The binder, a nanobody, covers a mostly helical surface of an HNH endonuclease from Weiservirinae, where leucine and isoleucine side chains lie among charged ones.

Target sequence: MARRNLAAEQRNRLIHEAIIEHRAGGRCECDGLCGKQHDAGRCPNKQGHEALDGRRLVVSLMVLQLDEHQGEVDTNLAALCQGCVSRRRARMAALAAEADERRSVEAQHEPLFELTP

Starting nanobody: EVQLVESGGGLVQPGRSLTLSCAASGFTISDNYLGWYRQAPGKQRELVAAIVDGLTIYADSVKGRFTISRDNAKNSIYLQMNSLRPEDTALYYCARGDAQGDFFEYVWGQGTQVTVSS

Folding the sequences together gives this model.
Amino acid sequence: MARRNLAAEQRNRLIHEAIIEHRAGGRCECDGLCGKQHDAGRCPNKQGHEALDGRRLVVSLMVLQLDEHQGEVDTNLAALCQGCVSRRRARMAALAAEADERRSVEAQHEPLFELTP
Amino acid sequence: EVQLVESGGGLVQPGRSLTLSCAASGFTISDNYLGWYRQAPGKQRELVAAIVDGLTIYADSVKGRFTISRDNAKNSIYLQMNSLRPEDTALYYCARGDAQGDFFEYVWGQGTQVTVSS
């Protein structure tokens, strides 16, 4: 059953304004979150301007949750440009694949019936 | 009939603390966007801290020093300002954000002056 949630849409617009326009000052907040080392330590891309560090496109910032398990808290939200979002998503997918492989290896060394002394 | 009334401003020395209060009337503050903004002479108004549905957001310049809080029983929000610096000198506003429909607008209080000086 699909529900229209106008309160959630209003909430998201308010969060995006507070973070993108006010906290970030209209500038990408990536300080290496995407895996790329930015000159001067922070991505130079600004909302509505041509990207200076990456693809030749007009920058459109989006608010991204950095860690899906921490939820919507100030330190877990970042305003990122399209390039940094794309690079970060690829980086997080690679890290998740490494974690899945490590978990599979660890399961071979910790049999379930040994966990019930 | 929606009103926001700030109080608690004053003159304080650098390194000291101050608590601002914002009393709301004409609406219930729970489940609303409420925040503190400030404007120094010759500068644009900037966000200090906001609460949106339990999420607190801080400007980088105040993070770790200022704390926004809400008391639903008193229909008020507060700004605890610690380790005050001269650059925190500004007129501080309480604000309610409203984004119903296609229109976004703020309701502002009158402001309370905070001056940090030796």

Every structure and outcome here is a computed prediction, not a measurement. Numbering is sequential along each chain and follows no antibody scheme. Each trial mutates the reference, the best design so far. Target residues are marked as such; all others are the binder's.

## Trial 1

Is predicted binding preserved in the G101P/F104I variant? In CDR3, Gly101 makes a backbone hydrogen bond to target Arg13, and Phe104 rests against target Leu14 and Glu17.

Result: Preserved and improved, in the prediction, so this becomes the reference. Pro101 and Ile104 keep those contacts, and Gln100 gains a backbone hydrogen bond to target Arg13. Proline may steady the loop, though either mutation could be responsible.

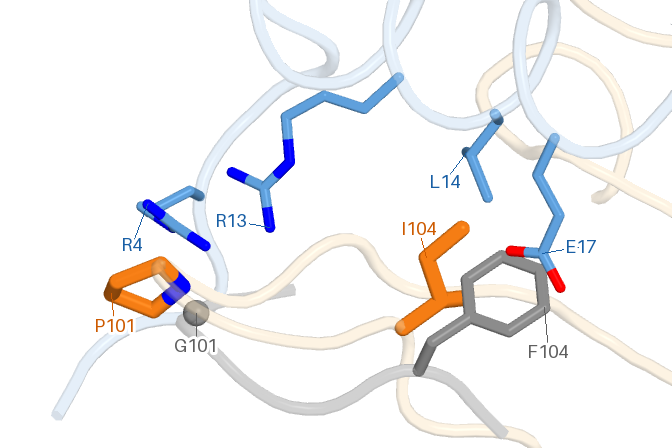
G101P/F104I near target Arg13, Leu14 and Glu17, with old side chains gray, new ones orange and target residues blue. Dashes in these pictures mark polar contacts in a single prediction; the text goes by what most predictions agree on, which may be fewer bonds.

## Trial 2

Would L55Y/P101S/F103D be expected to bind better or worse than the reference? Leu55 in CDR2 nestles against target Ile15, Val73 and Leu77. The Pro101 backbone bonds to target Arg13, which Phe103 grazes.

Result: Far worse, with no reliable complex predicted. Tyrosine may be too bulky for the leucine's nonpolar site, but its effect is not isolated.

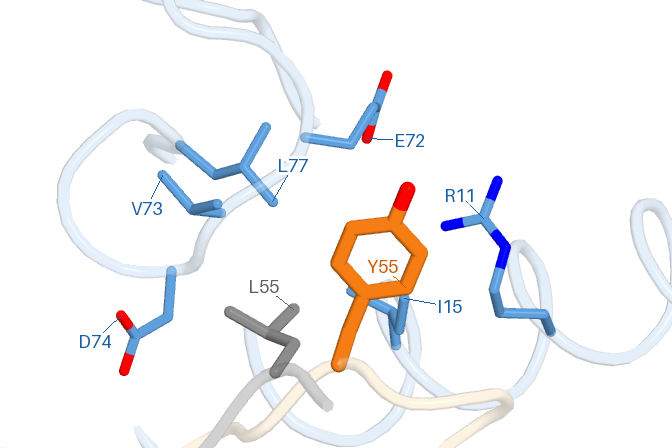
L55Y near target Ile15, Val73 and Leu77.

## Trial 3

Does V52A make the modelled binder stickier? Val52 in CDR2 leans on target Ile15.

Result: No, it is predicted to be less sticky. Ala52 still reaches target Ile15, but the smaller side chain probably buries less nonpolar surface.

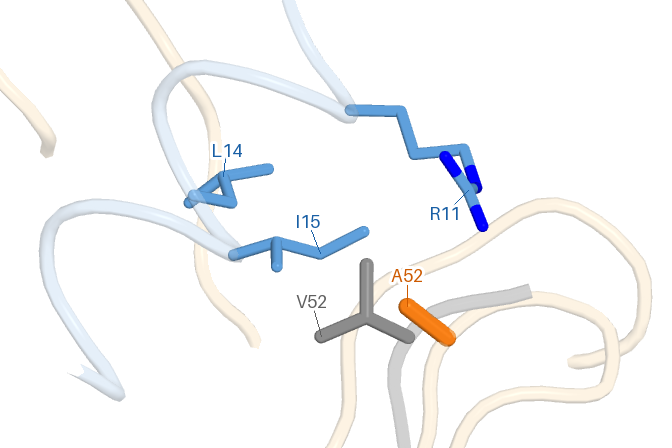
V52A beside target Arg11, Leu14 and Ile15.

## Trial 4

Is this binder improved by N32D/I57A/P101G/Y106N? Ile57 in CDR2 contacts target Ala18, Ile19 and Arg23. The Pro101 backbone and Tyr106 hydrogen-bond to target Arg13 and Glu17, respectively; Asn32 has no lasting contact.

Result: It appears not; predicted binding worsens greatly, and no dependable arrangement emerges. Trimming several contacting residues at once plausibly removes too much support.

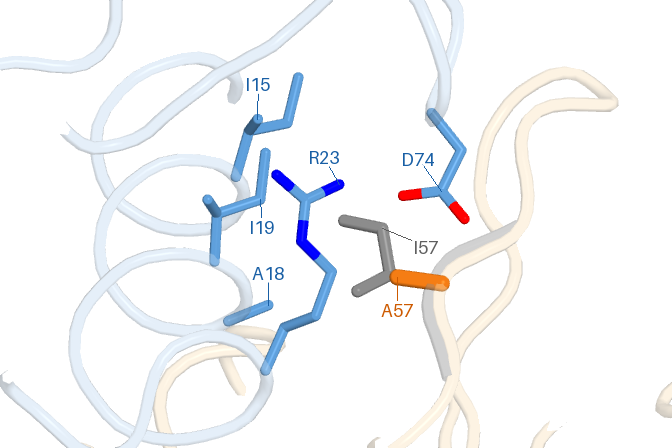
I57A overlaid on the reference pose, near target Ala18, Ile19 and Arg23.

## Trial 5

D31H/Y33Q: keep or toss, for predicted binding? In CDR1, Tyr33 lies against target Arg11 and Leu14, while Asp31 makes no consistent contact.

Result: Toss; computed binding is far worse, and the binder's placement becomes uncertain. A polar amide may sit poorly beside target Leu14, though His31 could also be the cause.

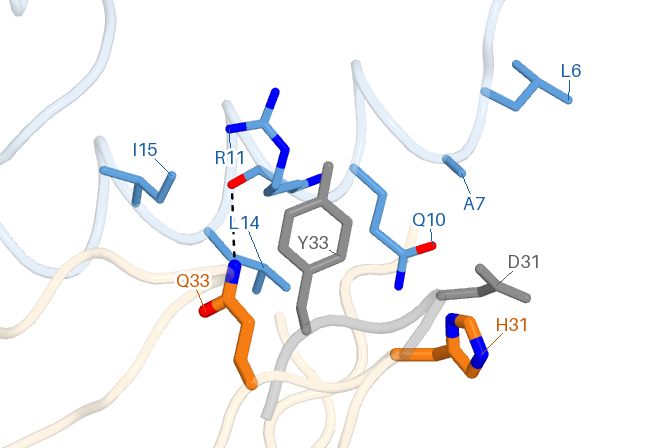
D31H/Y33Q near target Leu6, Arg11 and Leu14.

## Trial 6

Does predicted binding survive N32Q/V52Q/T56P/G97K? Val52 meets target Ile15, Thr56 brushes target Asp74, and Gly97 skims target Leu14. Asn32 has no stable partner.

Result: No, it is greatly reduced, with no convincing complex modelled. Glutamine at a nonpolar contact, proline constraining CDR2 and lysine crowding the interface are all possible reasons.

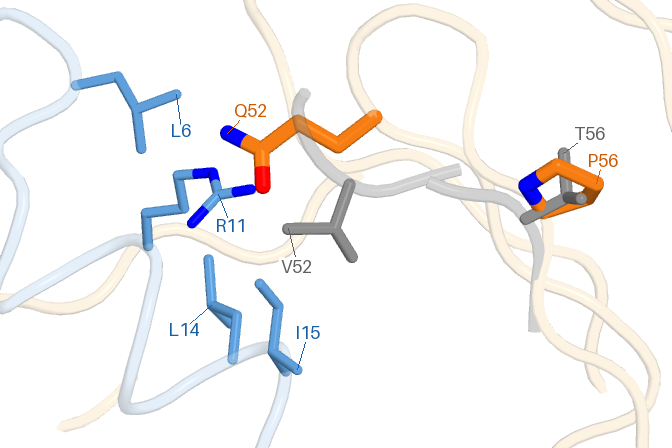
V52Q/T56P overlaid on the reference pose, near target Leu14 and Ile15.

## Trial 7

Would Y33M/L34M/A99V bind better or worse in the model? Tyr33 contacts target Arg11 and Leu14. Ala99 touches target Gln10 and Leu14, with a backbone hydrogen bond to the former; Leu34 has no regular contact.

Result: Predicted to bind better, it becomes the reference. Met33 covers target Leu14 and Ala18, while Met34 stays uninvolved. Val99 loses the hydrogen bond but fits against target Gln10, Arg13 and Leu14, and framework Leu47 now reaches target Arg23. Better packing along the helix is a likely reason, though no single mutation can take the credit.

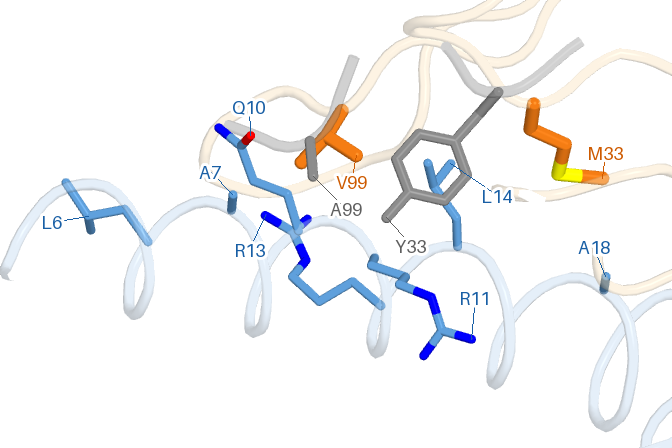
Y33M/A99V near target Gln10, Arg13, Leu14 and Ala18.

## Trial 8

Is I57D/Y58D/Q100G predicted to make the binder stickier? Ile57 rests on target Ile19 and Arg23. Tyr58 and Gln100 make backbone hydrogen bonds to target Asp74 and Arg13, respectively.

Result: No, far less sticky in the model, which finds no trustworthy fit. Aspartate probably cannot replace isoleucine's nonpolar contact, and the added negative charges may repel target Asp74.

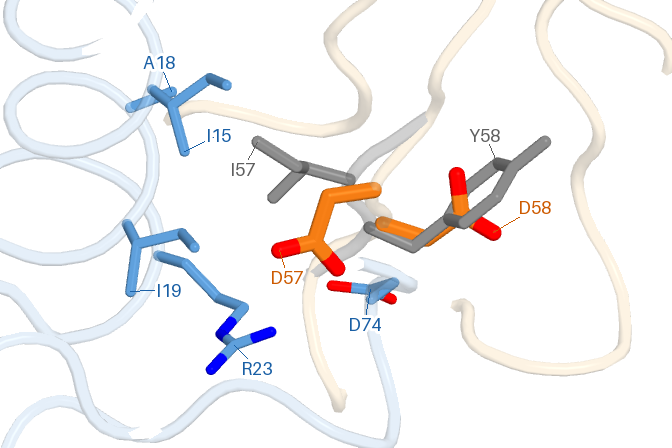
I57D/Y58D overlaid on the reference pose, near target Ile19, Arg23 and Asp74.

## Trial 9

Does L55R/Y58V/D102G/Y106V improve this binder? Leu55 contacts target Ile15, Glu72 and Val73, and Tyr106 hydrogen-bonds to target Glu17 and His22. The Tyr58 backbone bonds to target Asp74; Asp102 grazes target Arg13.

Result: It appears not; predicted binding falls sharply, leaving no well-defined complex. Losing both the leucine's packing and the tyrosine's hydrogen bonds may explain it.

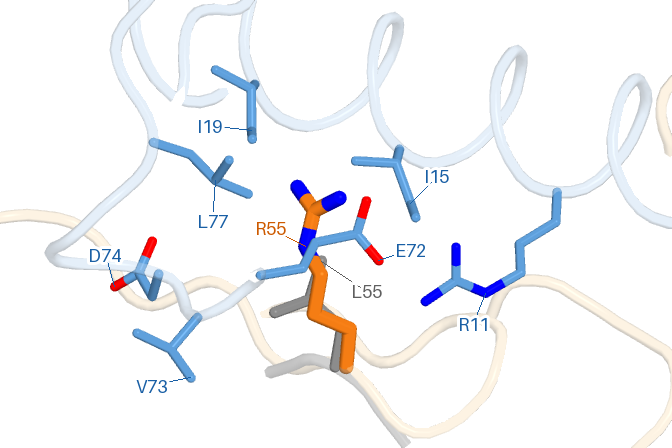
L55R overlaid on the reference pose, near target Ile15, Glu72 and Val73.

## Trial 10

V99P/P101S/F103Y/I104F: keep or toss? Val99 contacts target Gln10, Arg13 and Leu14, and Ile104 meets target Leu14 and Glu17. Pro101 and Phe103 only brush target Arg13.

Result: Toss; predicted binding is far worse. Target Arg13 loses its contact with position 99 and gains one with Phe104, while Ser101 and Tyr103 remain marginal. Leu47 parts from target Arg23 and Leu55 from target Glu72, suggesting that the altered CDR3 shifts the whole binder.

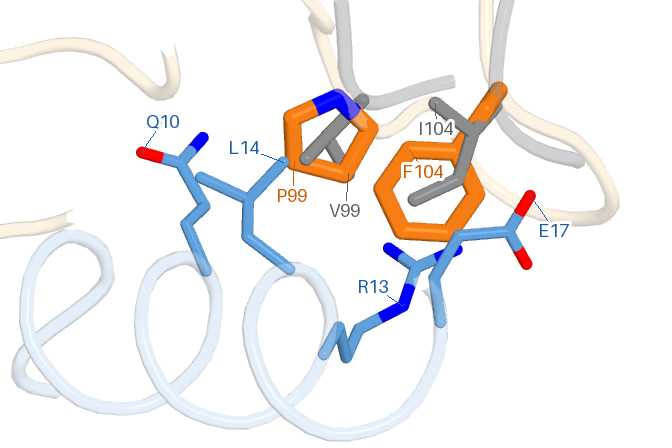
V99P/I104F near target Gln10, Arg13, Leu14 and Glu17.

## Trial 11

Is modelled binding preserved in the M33G variant? Met33 lies across target Leu14 and Ala18.

Result: Yes, essentially preserved in the prediction; the reference keeps Met33. Gly33 scarcely reaches target Leu14, so the methionine's packing seems dispensable.

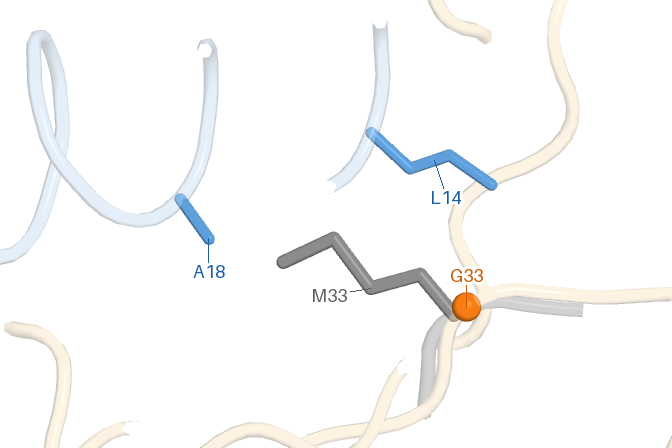
M33G beside target Leu14 and Ala18.

## Trial 12

Would V52I be expected to bind better or worse than the reference? Val52 now touches target Leu14 and Ile15.

Result: Better, by prediction, and Ile52 is carried forward. Its partners are unchanged, but the extra carbon probably fills the space more snugly, consistent with alanine faring worse.

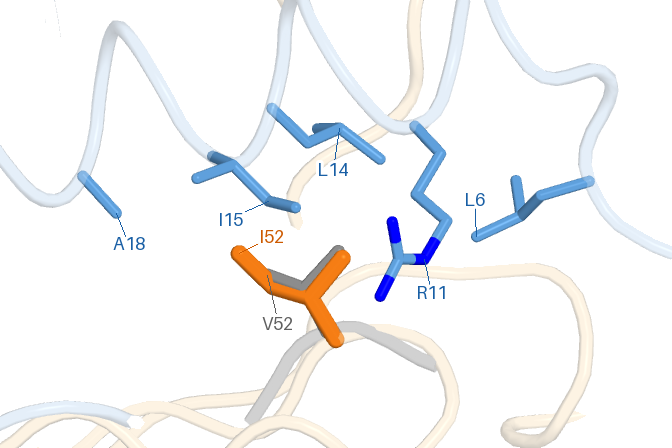
V52I beside target Leu14 and Ile15.

## Trial 13

Does D53E/G54E/T56A/F103Y make the modelled binder stickier? Asp53 lies against target Arg11 in a salt bridge. Thr56 and Phe103 graze target Asp74 and Arg13, respectively; Gly54 has no lasting contact.

Result: Yes, it is predicted to be stickier and becomes the reference. Glu53 keeps the salt bridge, touches target Arg4 and Leu6, and hydrogen-bonds to the backbone of target Asn5 and Leu6. The other mutated residues gain no contacts, so the longer reach of Glu53 is the likeliest explanation, although it is not tested alone.

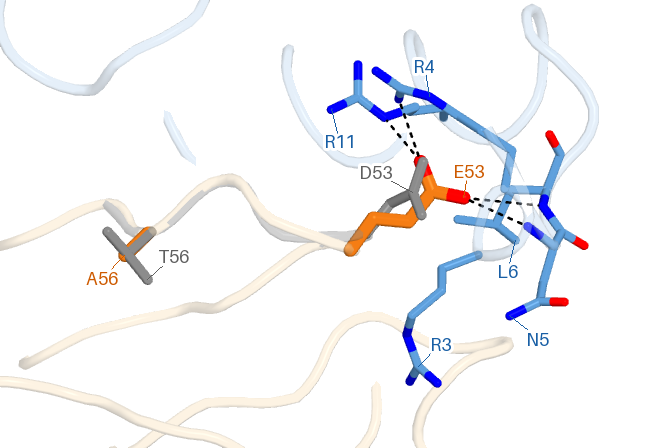
D53E/T56A with target Arg4, Asn5, Leu6 and Arg11.

## Trial 14

Is this binder improved by D31N/L55K/I57M/P101E? Leu55 contacts target Ile15, Glu72, Val73 and Leu77, and Ile57 meets target Ile19 and Arg23. Asp31 brushes target Asn5 and Leu6, as Pro101 does target Arg13.

Result: It appears not; computed binding worsens greatly, without a credible bound position. Placing lysine's charge in a largely nonpolar patch is one likely cost.

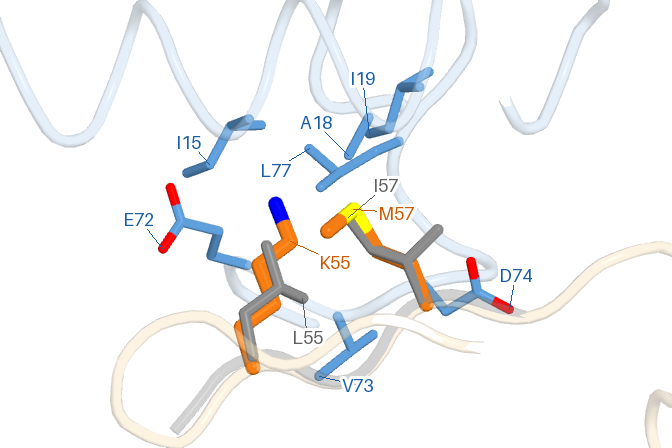
L55K/I57M overlaid on the reference pose, near target Ile15, Ile19 and Val73.

## Trial 15

M33Y/A56K: keep or toss? Met33 rests on target Leu14 and Ala18, while Ala56 just reaches target Asp74.

Result: Toss; predicted binding worsens. Tyr33 keeps the same partners, and Lys56 only grazes target Asp74 despite their opposite charges. The contacts do not explain the decline.

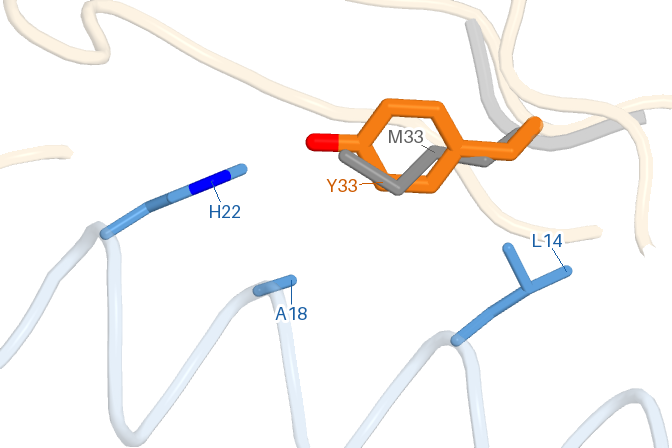
M33Y near target Leu14, Ala18 and His22.

## Trial 16

Is predicted binding preserved with S30D/I57Y/V99Q/Y106F? Ile57 touches target Ile19 and Arg23, and Val99 target Gln10, Arg13 and Leu14. Tyr106 hydrogen-bonds to target Glu17 and leans on target His22; Ser30 skims target Asn5.

Result: No, it drops steeply, and the modelled complex is unreliable. Bulk at 57, polarity at 99 and the missing hydroxyl at 106 could each contribute.

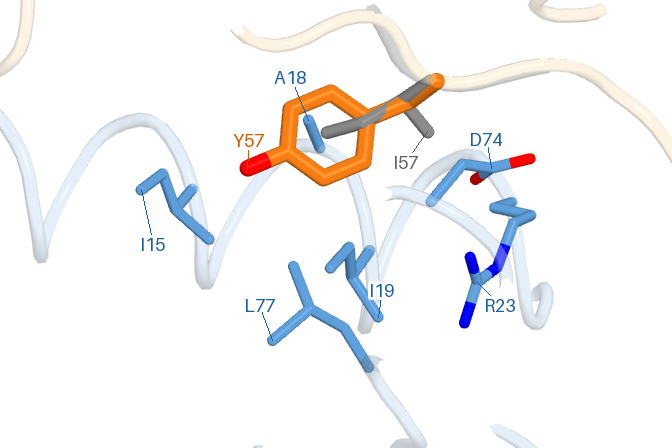
I57Y overlaid on the reference pose, near target Ile19 and Arg23.

## Trial 17

Would I52W/L55N/Q100E/P101Y bind better or worse in the model? Ile52 and Leu55 both contact target Ile15 and its surroundings. The Gln100 backbone bonds to target Arg13, which Pro101 lightly touches.

Result: Far worse, with no secure placement predicted. Tryptophan may overfill the space that suits isoleucine, while asparagine offers little nonpolar surface.

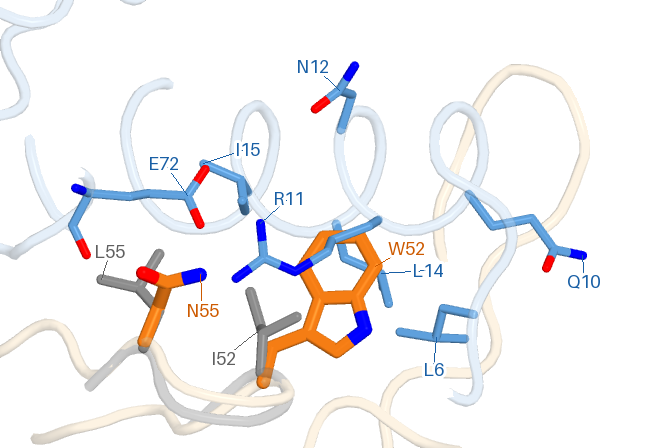
I52W/L55N overlaid on the reference pose, near target Leu14, Ile15 and Glu72.

## Trial 18

Is L55F/V99T expected to make the binder stickier? Leu55 sits among target Ile15, Glu72, Val73 and Leu77, and Val99 against target Gln10, Arg13 and Leu14.

Result: No, far less sticky by prediction, with no clear binding mode. Phenylalanine is nonpolar but may fit poorly in the leucine's place; threonine's hydroxyl could also be costly.

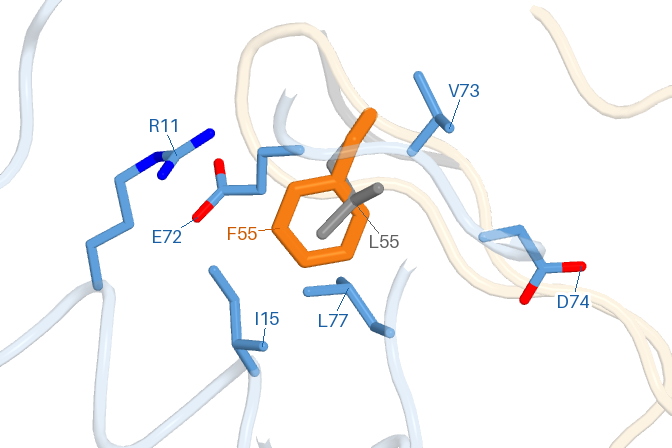
L55F overlaid on the reference pose, near target Ile15, Val73 and Leu77.

## Trial 19

Is this binder improved by Y106H? Tyr106 lies against target Glu17 and His22, hydrogen-bonding to the glutamate.

Result: It appears not; predicted binding worsens. His106 hardly reaches target Glu17, probably because it is shorter. In the framework, Tyr37 also loses a hydrogen bond to target His22, and Leu47 its contact with target Arg23.

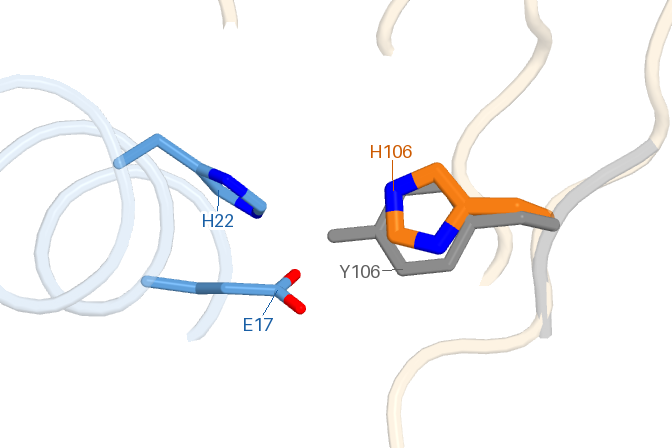
Y106H beside target Glu17 and His22.

## The overall picture

The best design is that of trial 13, predicted to be far better than the start. It carries Y33M/L34M/V52I/D53E/G54E/T56A/A99V/G101P/F103Y/F104I.

Final sequence: EVQLVESGGGLVQPGRSLTLSCAASGFTISDNMMGWYRQAPGKQRELVAAIIEELAIYADSVKGRFTISRDNAKNSIYLQMNSLRPEDTALYYCARGDVQPDYIEYVWGQGTQVTVSS

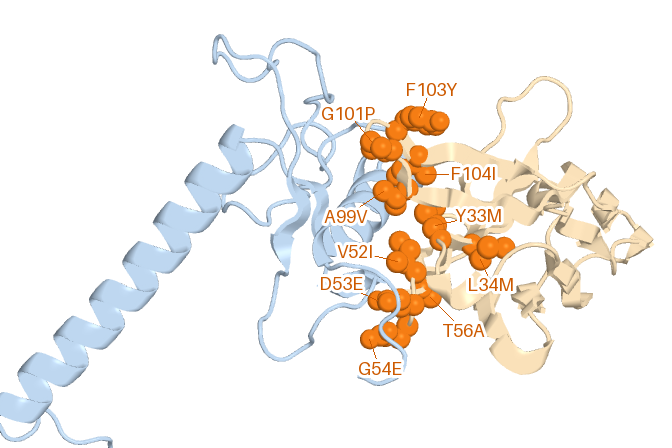
The whole final complex, with the target pale blue, the binder pale orange and side chains that differ from the start as orange spheres.

The predictions favor medium-sized aliphatic side chains along the target helix: Ile52, Val99 and Ile104 around target Leu14, Leu55 against target Ile15, Val73 and Leu77, and Ile57 against target Ile19. The evidence is cleanest at 52, where isoleucine beats valine and valine beats alanine; the others change only in combinations. Position 33 touches the helix but tolerates glycine.

Around this core, the predictions favor polar groups with enough reach: Tyr106 for target Glu17 and His22, and probably Glu53 for target Arg11 and the nearby loop backbone. Framework Tyr37 and Leu47 cover target His22, Lys63 pairs with target Asp74, and the Gln100 backbone bonds to target Arg13.

They argue against shrinking 52 or replacing Tyr106, and against charged, polar or aromatic residues at 55 and 57. Every variant that alters Leu55 or Ile57 is predicted to bind far worse, although each also carries other mutations.